Researcher: The site on SigE, a bacterial ECF RNA polymerase sigma factor, mixes leucines and aromatic rings with charged residues, many of them arginines. How does a helical minibinder cover the greasy surface while accommodating the charges?

The target sequence is MVVRGFVLPRAVNEDAHLAARLKAGDPQAWERCYRSWYPRLFSYAYRRLGDREAAADIASETFVRALREVGRYDPRRLSLAGWLFRLAHDRTVDHIRRQYRRRTVPLDPVAEQMAEDASEAQTERGDLLLALSRLTDDQQAVLLLRYYVGLSAEEAGKVMGKPAGAVRALQFRALRQLRRLMGERDGTSKEE

The starting binder is MSDDDEDLKKELRDALDAFFDLFDDSDDDDDKPKDNAEKVLEAWDRLSRVLFNVFRRLLGRRR

Computed backbone of the complex, before any changes:
Amino acid sequence: MVVRGFVLPRAVNEDAHLAARLKAGDPQAWERCYRSWYPRLFSYAYRRLGDREAAADIASETFVRALREVGRYDPRRLSLAGWLFRLAHDRTVDHIRRQYRRRTVPLDPVAEQMAEDASEAQTERGDLLLALSRLTDDQQAVLLLRYYVGLSAEEAGKVMGKPAGAVRALQFRALRQLRRLMGERDGTSKEE
Amino acid sequence: MSDDDEDLKKELRDALDAFFDLFDDSDDDDDKPKDNAEKVLEAWDRLSRVLFNVFRRLLGRRR
């Protein structure tokens, strides 16, 4: 299934023209790229890490790496957004893995069930943000890449290192879990 | 601020319920799954628009 109702991240020709300017070192092109994407890069990392300073570091490092690596960027293989988020995703995953090691020695497959420890419900405020935080790391990533950044399943797959079909399956499971986390407390009046 | 957030959360929950209820509404009517393809696509399109709107509004308010 394809997400409709919003503009996917690019026409190939537009990204090719922007990529050429970025490769040429055009300062105005880099400034526009930074203003367009820094807030989303920050928010992506912040929503996954819960750490404002780490998120800012990841967003800034993404642009440092983009400047160094733009010569290898191929806009026909990946949109500008997809490319930037691939760079950011790798650093975000590395940070999450360090968080797991610091908290407990993770039991590999059982560690995903450790979402039981992610009950950071300080209030009923932000029930959606809390529900998102209770998803697994991959579930959070897929929803953010698809619905916050606006990547296609194919591009999200290139970012996450998964085939597009696996991305769609993961997305379906993430949405099902999100529904459970958001509505089951109200819908199960028996337990209240 | 919080009233808008509650409306957005309700809209998302309603869209999630509308979509997933198509898979859990398997009663006696055996024709529903066959005739539901168009309804599933429509519900999916609605859910996707709501998700994009909600994520953009609620997650983008970091500032």

Modeller: Its first helix lays L12, L16 and F20 on the target, while its second contributes W44, L51, F55 and L59. Nothing here is measured in a lab: structures and outcomes alike are computed.

Researcher: Binder V40 has no steady target contact, and L58 rests on target L128. What does V40I+L58P do to affinity?

Modeller: It lowers predicted affinity. Neither new residue holds a contact, the pose shifts, and binder L59 leaves target Y148. Proline plausibly disrupts the second helix, though the edits are not separated.

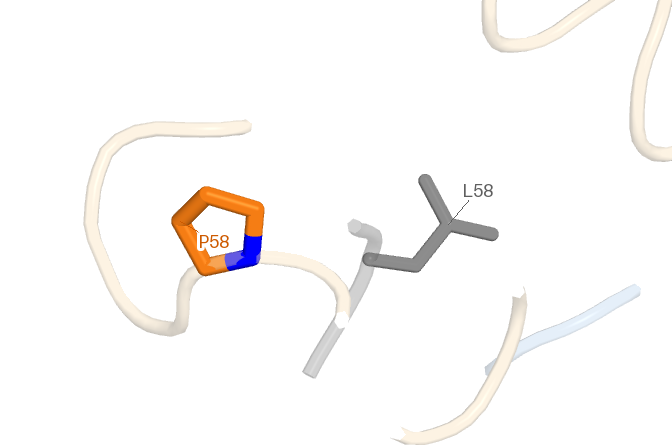
L58P, with the old binder overlaid on the new pose and no target residue near enough to draw; close-ups show old side chains gray, new ones orange and target residues blue. Each close-up shows one of several predicted models, with close polar atoms joined by dashes; some don't hold up in repeat predictions, and the text doesn't count them.

Researcher: Binder F23 makes no steady contact. Can F23T out-bind the working design?

Modeller: No, it is predicted to tie. Threonine grazes target F172, and binder D24 gains a salt bridge to target R176, apparently too little to matter.

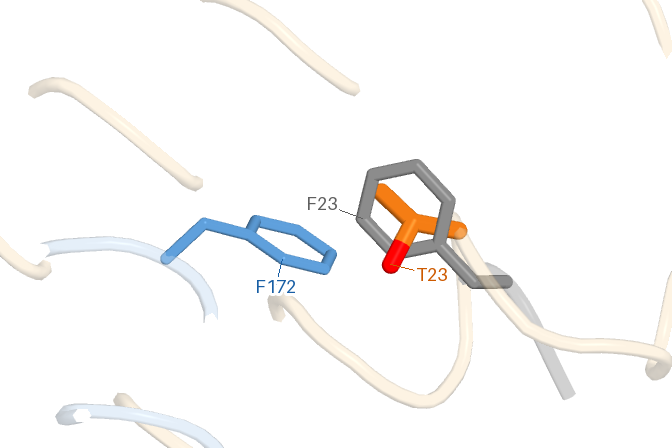
F23T with target F172.

Researcher: Binder L12 touches target L128 and M182, while L16 touches L175, L178 and R179. Verdict on L12P+L16M?

Modeller: Detrimental, by prediction. Proline loses its contacts, and methionine meets target R179 and M182 but neither leucine. The pose shifts, bringing binder L59 onto target L129. A distorted helix or poorer hydrophobic fit could be responsible.

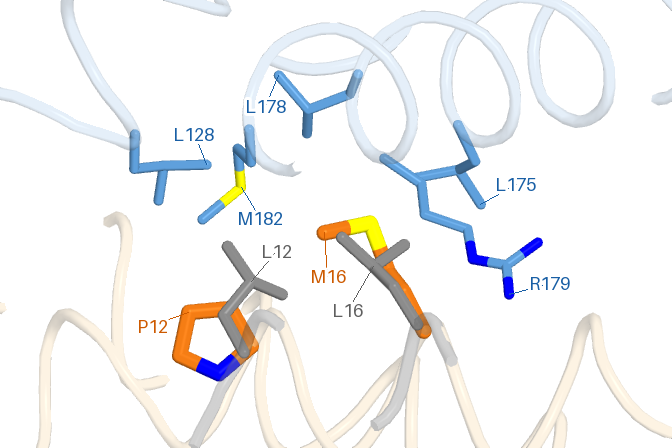
L12P+L16M with target L128, L175, L178, R179 and M182.

Researcher: Binder L51 lies against target Y147 and L175, and F55 nestles among L132, L143, L144, Y147 and Y148. Is binding lower or higher after L51I+F55I?

Modeller: Far lower in the prediction, which cannot place the binder reliably. Isoleucine branches near the backbone and lacks phenylalanine's reach, so it may fill this patch poorly. Neither edit can be blamed alone.

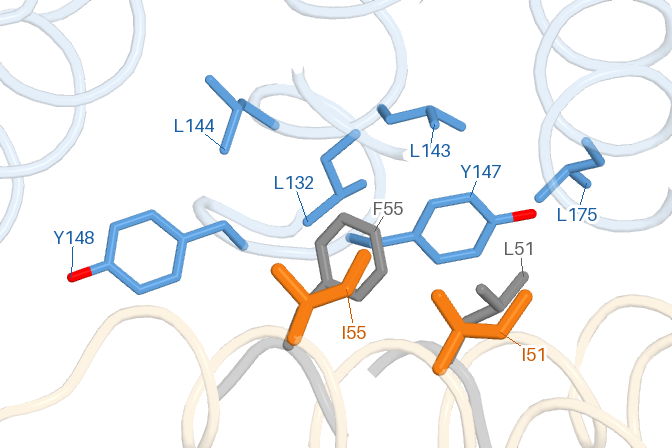
L51I+F55I with target L132, L143, L144, Y147, Y148 and L175.

Researcher: Binder L59 contacts target R47 and Y148, and G60 just brushes Y148. Is L59F+G60S worth synthesizing for tighter binding?

Modeller: Probably not; predicted binding looks unchanged. Phenylalanine keeps both partners and adds target L144, while serine makes no steady contact. Binder K9 pairs with target D127, but L12 leaves target L128. The ring seems tolerated, and the working design is still the starting one.

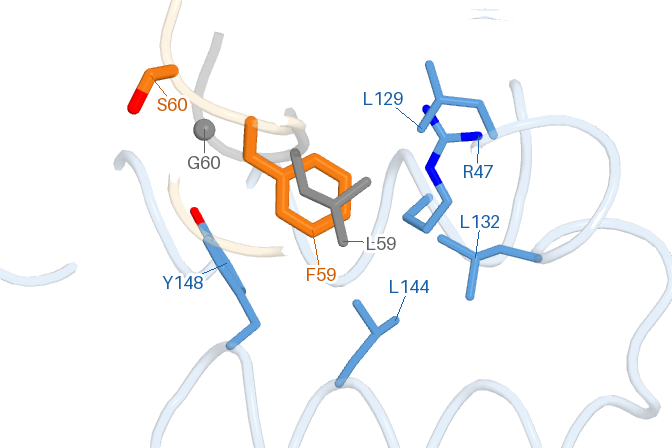
L59F+G60S with target R47, L129, L132, L144 and Y148.

Researcher: Binder F23 has no steady partner, and F52 leans on target Y147. Tell me what F23V+F52H does to affinity.

Modeller: It raises predicted affinity, and this becomes the working design. Valine settles on target F172, histidine keeps Y147, and binder D24 bridges to target R176. That bridge also appeared with F23T, so it is probably not the whole explanation. Valine's packing or histidine's more polar ring may help.

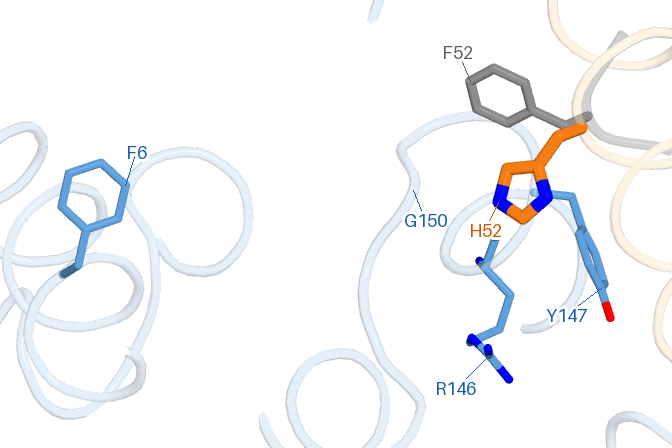
F52H with target F6, R146, Y147 and G150.

Researcher: Binder E6, in the first helix, lacks a steady contact. Can E6R beat the working design?

Modeller: No, they come out level in the prediction. Arginine lies against target E124 without a salt bridge. Binder D5 and L58 engage target R125, and K9 meets target L128. These additions bring no evident benefit.

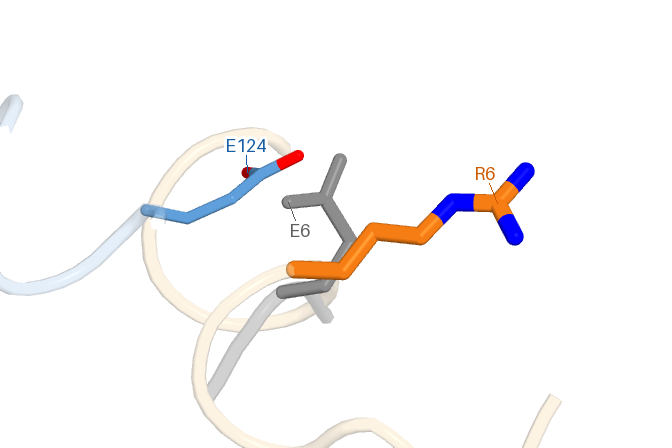
E6R with target E124.

Researcher: Binder L51 sits against target Y147 and L175. Verdict on L51F?

Modeller: Predicted to be detrimental. The ring keeps both and adds target L143 and L178, while binder R13 and L58 gain polar links to target D186 and R125. The contacts don't explain the loss; perhaps the ring crowds a space that suits leucine.

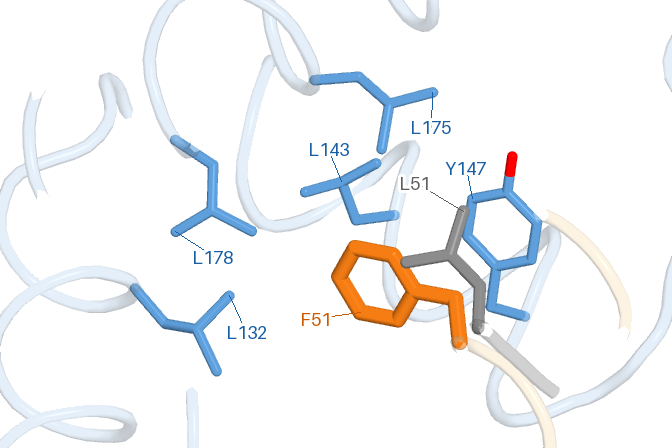
L51F with target L132, L143, Y147, L175 and L178.

Researcher: In the working design, binder K9 forms a salt bridge with target D127. Is binding lower or higher after K9L?

Modeller: Higher, as modelled, so K9L is carried forward. Leucine packs against target E124 and M182, and binder L58 and L59 gain backbone hydrogen bonds to target R125 and R47. Nonpolar packing may be worth more here than an ion pair competing with water.

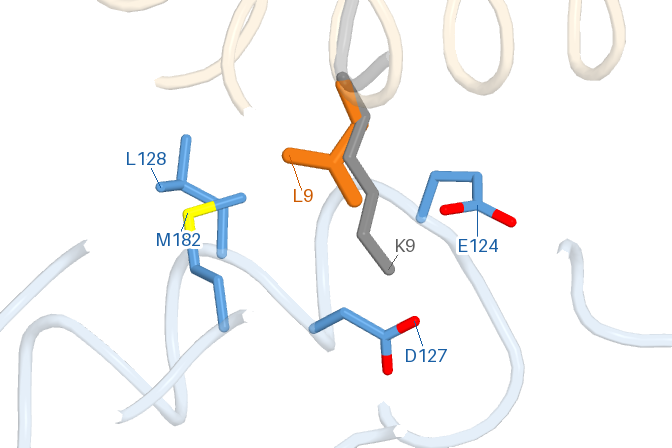
K9L with target E124, D127, L128 and M182.

Researcher: Neither binder D27, in the first helix, nor R62, in the tail, holds a target contact. Is D27E+R62S worth making?

Modeller: Probably not, as expected binding stays about the same. Both positions remain unengaged, which likely explains it. Binder L58 gains packing on target R125, while L9 slips off target M182.

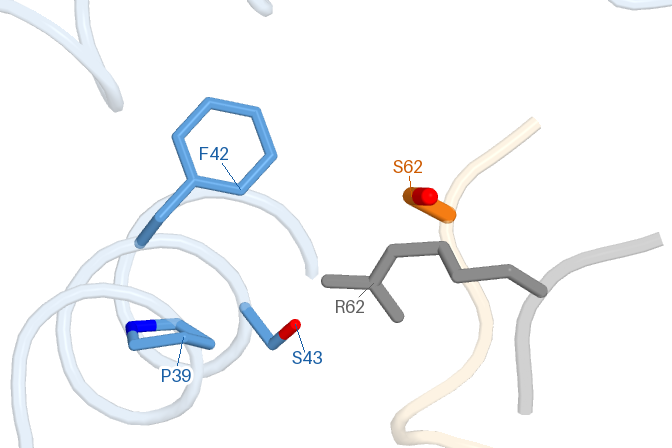
R62S with target P39, F42 and S43.

Researcher: Binder L59 now touches target L129, L132 and Y148, with a backbone hydrogen bond to R47. What does L59K do to affinity?

Modeller: It lowers computed affinity. Lysine touches only target R47. Binder L58 takes over the hydrogen bond, and E6 and L9 lose target E124 and M182, respectively. Since phenylalanine was tolerated earlier, this spot probably wants a hydrophobic group rather than a positive charge beside arginine.

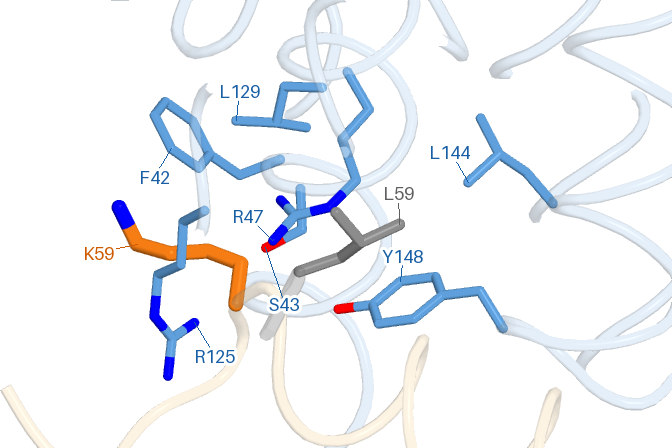
L59K with target F42, S43, R47, R125, L129, L144 and Y148.

Researcher: Binder F19 rests on target F172, and H52 on Y147. Can F19I+H52L out-bind the working design?

Modeller: No, it is predicted to fall short. Isoleucine loses F172, though leucine keeps Y147. Binder L9 and F55 also lose target M182 and L144, respectively. Both edits remove a ring beside a target ring, and either could matter.

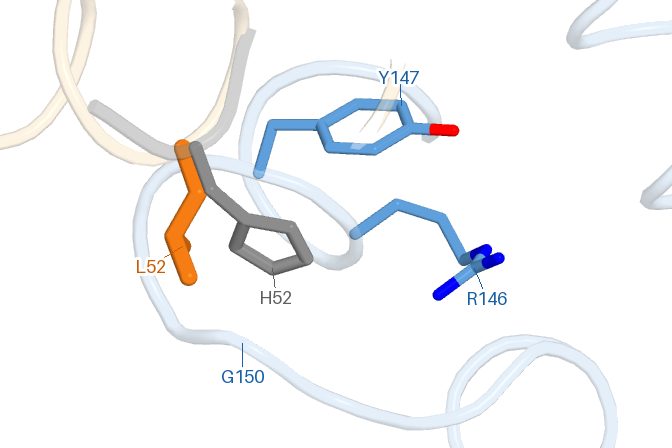
H52L with target R146, Y147 and G150.

Researcher: Binder D29 sits in the connecting loop without a steady target contact. Verdict on D29N?

Modeller: Neutral, the prediction says. Asparagine is equally unengaged, so this charge seems dispensable. Binder L59 loses its hydrogen bond to target R47 at no apparent cost.

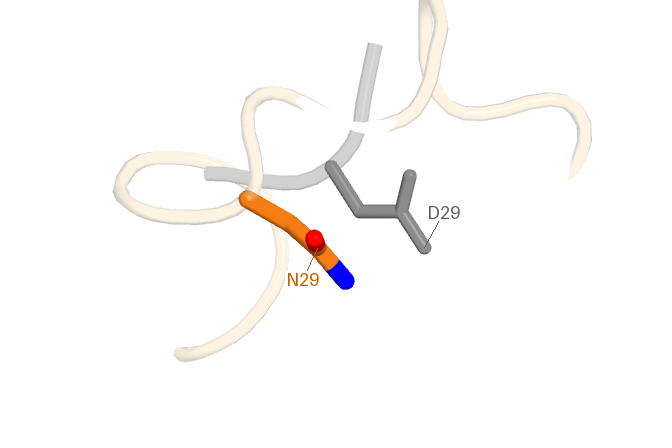
D29N, with the old binder overlaid on the new pose and no target residue near enough to draw.

Researcher: Binder F19 touches target F172, while N36 has no steady partner. Is binding lower or higher after F19Y+N36T?

Modeller: Neither; predicted binding is essentially the same. Tyrosine keeps F172, threonine stays unengaged, and binder R56 reaches target Y148. Tyrosine preserves the six-membered ring, which probably preserves the fit.

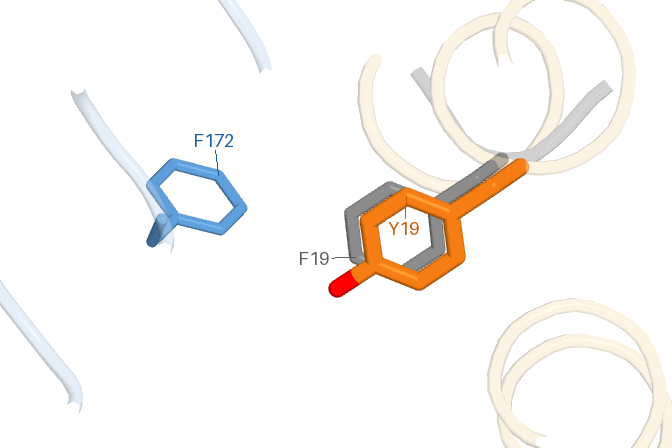
F19Y with target F172.

Researcher: Binder L9 contacts target E124 and M182, and F19 contacts F172. Is L9F+F19W worth synthesizing for tighter binding?

Modeller: No, it is expected to bind worse. Phenylalanine keeps E124 but trades M182 for target R125 and L128, and tryptophan only skims F172. Binder W44 leaves target Q171, and L59 loses its bond to target R47. Either larger side chain may be too bulky.

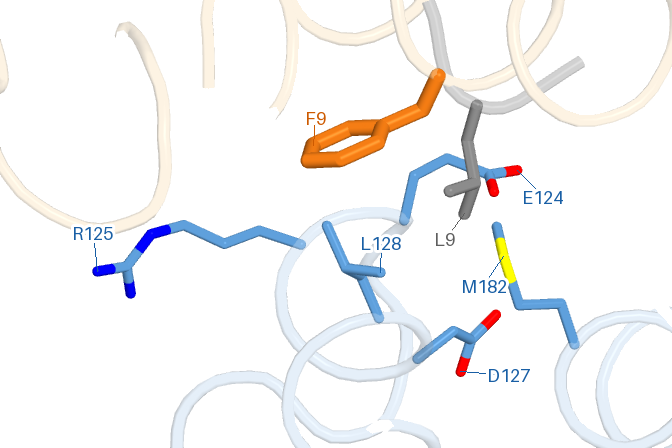
L9F with target E124, R125, D127, L128 and M182.

Researcher: Binder R62 has no steady contact. What does R62S alone do to affinity?

Modeller: It leaves predicted affinity about unchanged. Serine brushes target R52 and binder L58 packs against target R125, while L9 and L16 lose target M182 and L175, respectively. This tail position seems to matter little.

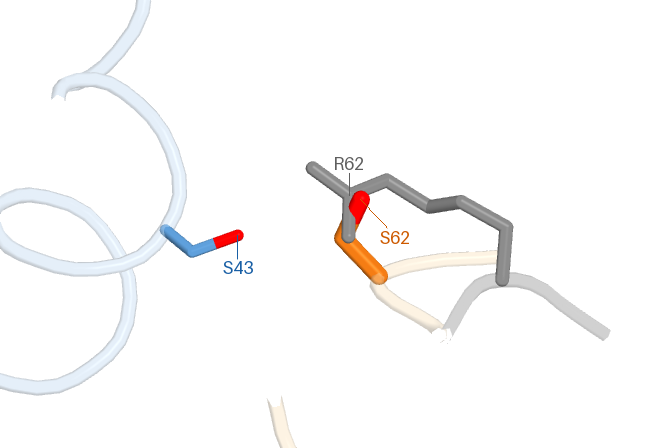
R62S with target S43, the old binder overlaid on the new pose.

Researcher: Which design is best overall?

Modeller: The one carrying K9L+F23V+F52H, which has a confidently modelled interface and is predicted to bind better than the start.

Its sequence is MSDDDEDLLKELRDALDAFFDLVDDSDDDDDKPKDNAEKVLEAWDRLSRVLHNVFRRLLGRRR

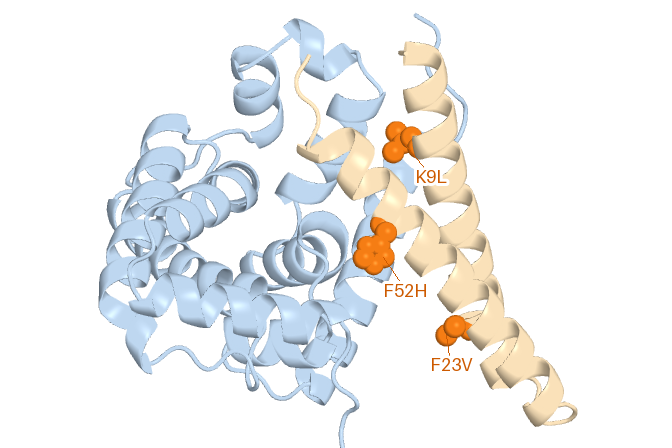
The final complex, with target pale blue, binder pale orange and side chains that differ from the start as orange spheres.

Researcher: What does this target want from a binder?

Modeller: The predictions favor two intact helices with closely fitted hydrophobic side chains. On the first, binder L9 and L12 cover target M182, L16 and F20 cover the L175 region, and F19, F20 and V23 gather around F172. Phenylalanine or tyrosine serves at binder position 19. On the second, L51 and F55 sit against target Y147 and nearby leucines, H52 and W44 flank them, and position 59 takes leucine or phenylalanine.

Binder D17 and D21 pair with target R179, and D24 with R176, although these acids and F20 and W44 are untested by edits.

The predictions disfavor phenylalanine at binder position 51 and lysine at 59. From paired edits, they also caution against helix prolines, isoleucines at 51 and 55, removing the rings at 19 and 52, and extra bulk at 9 and 19. They favor fit over simply adding contacts.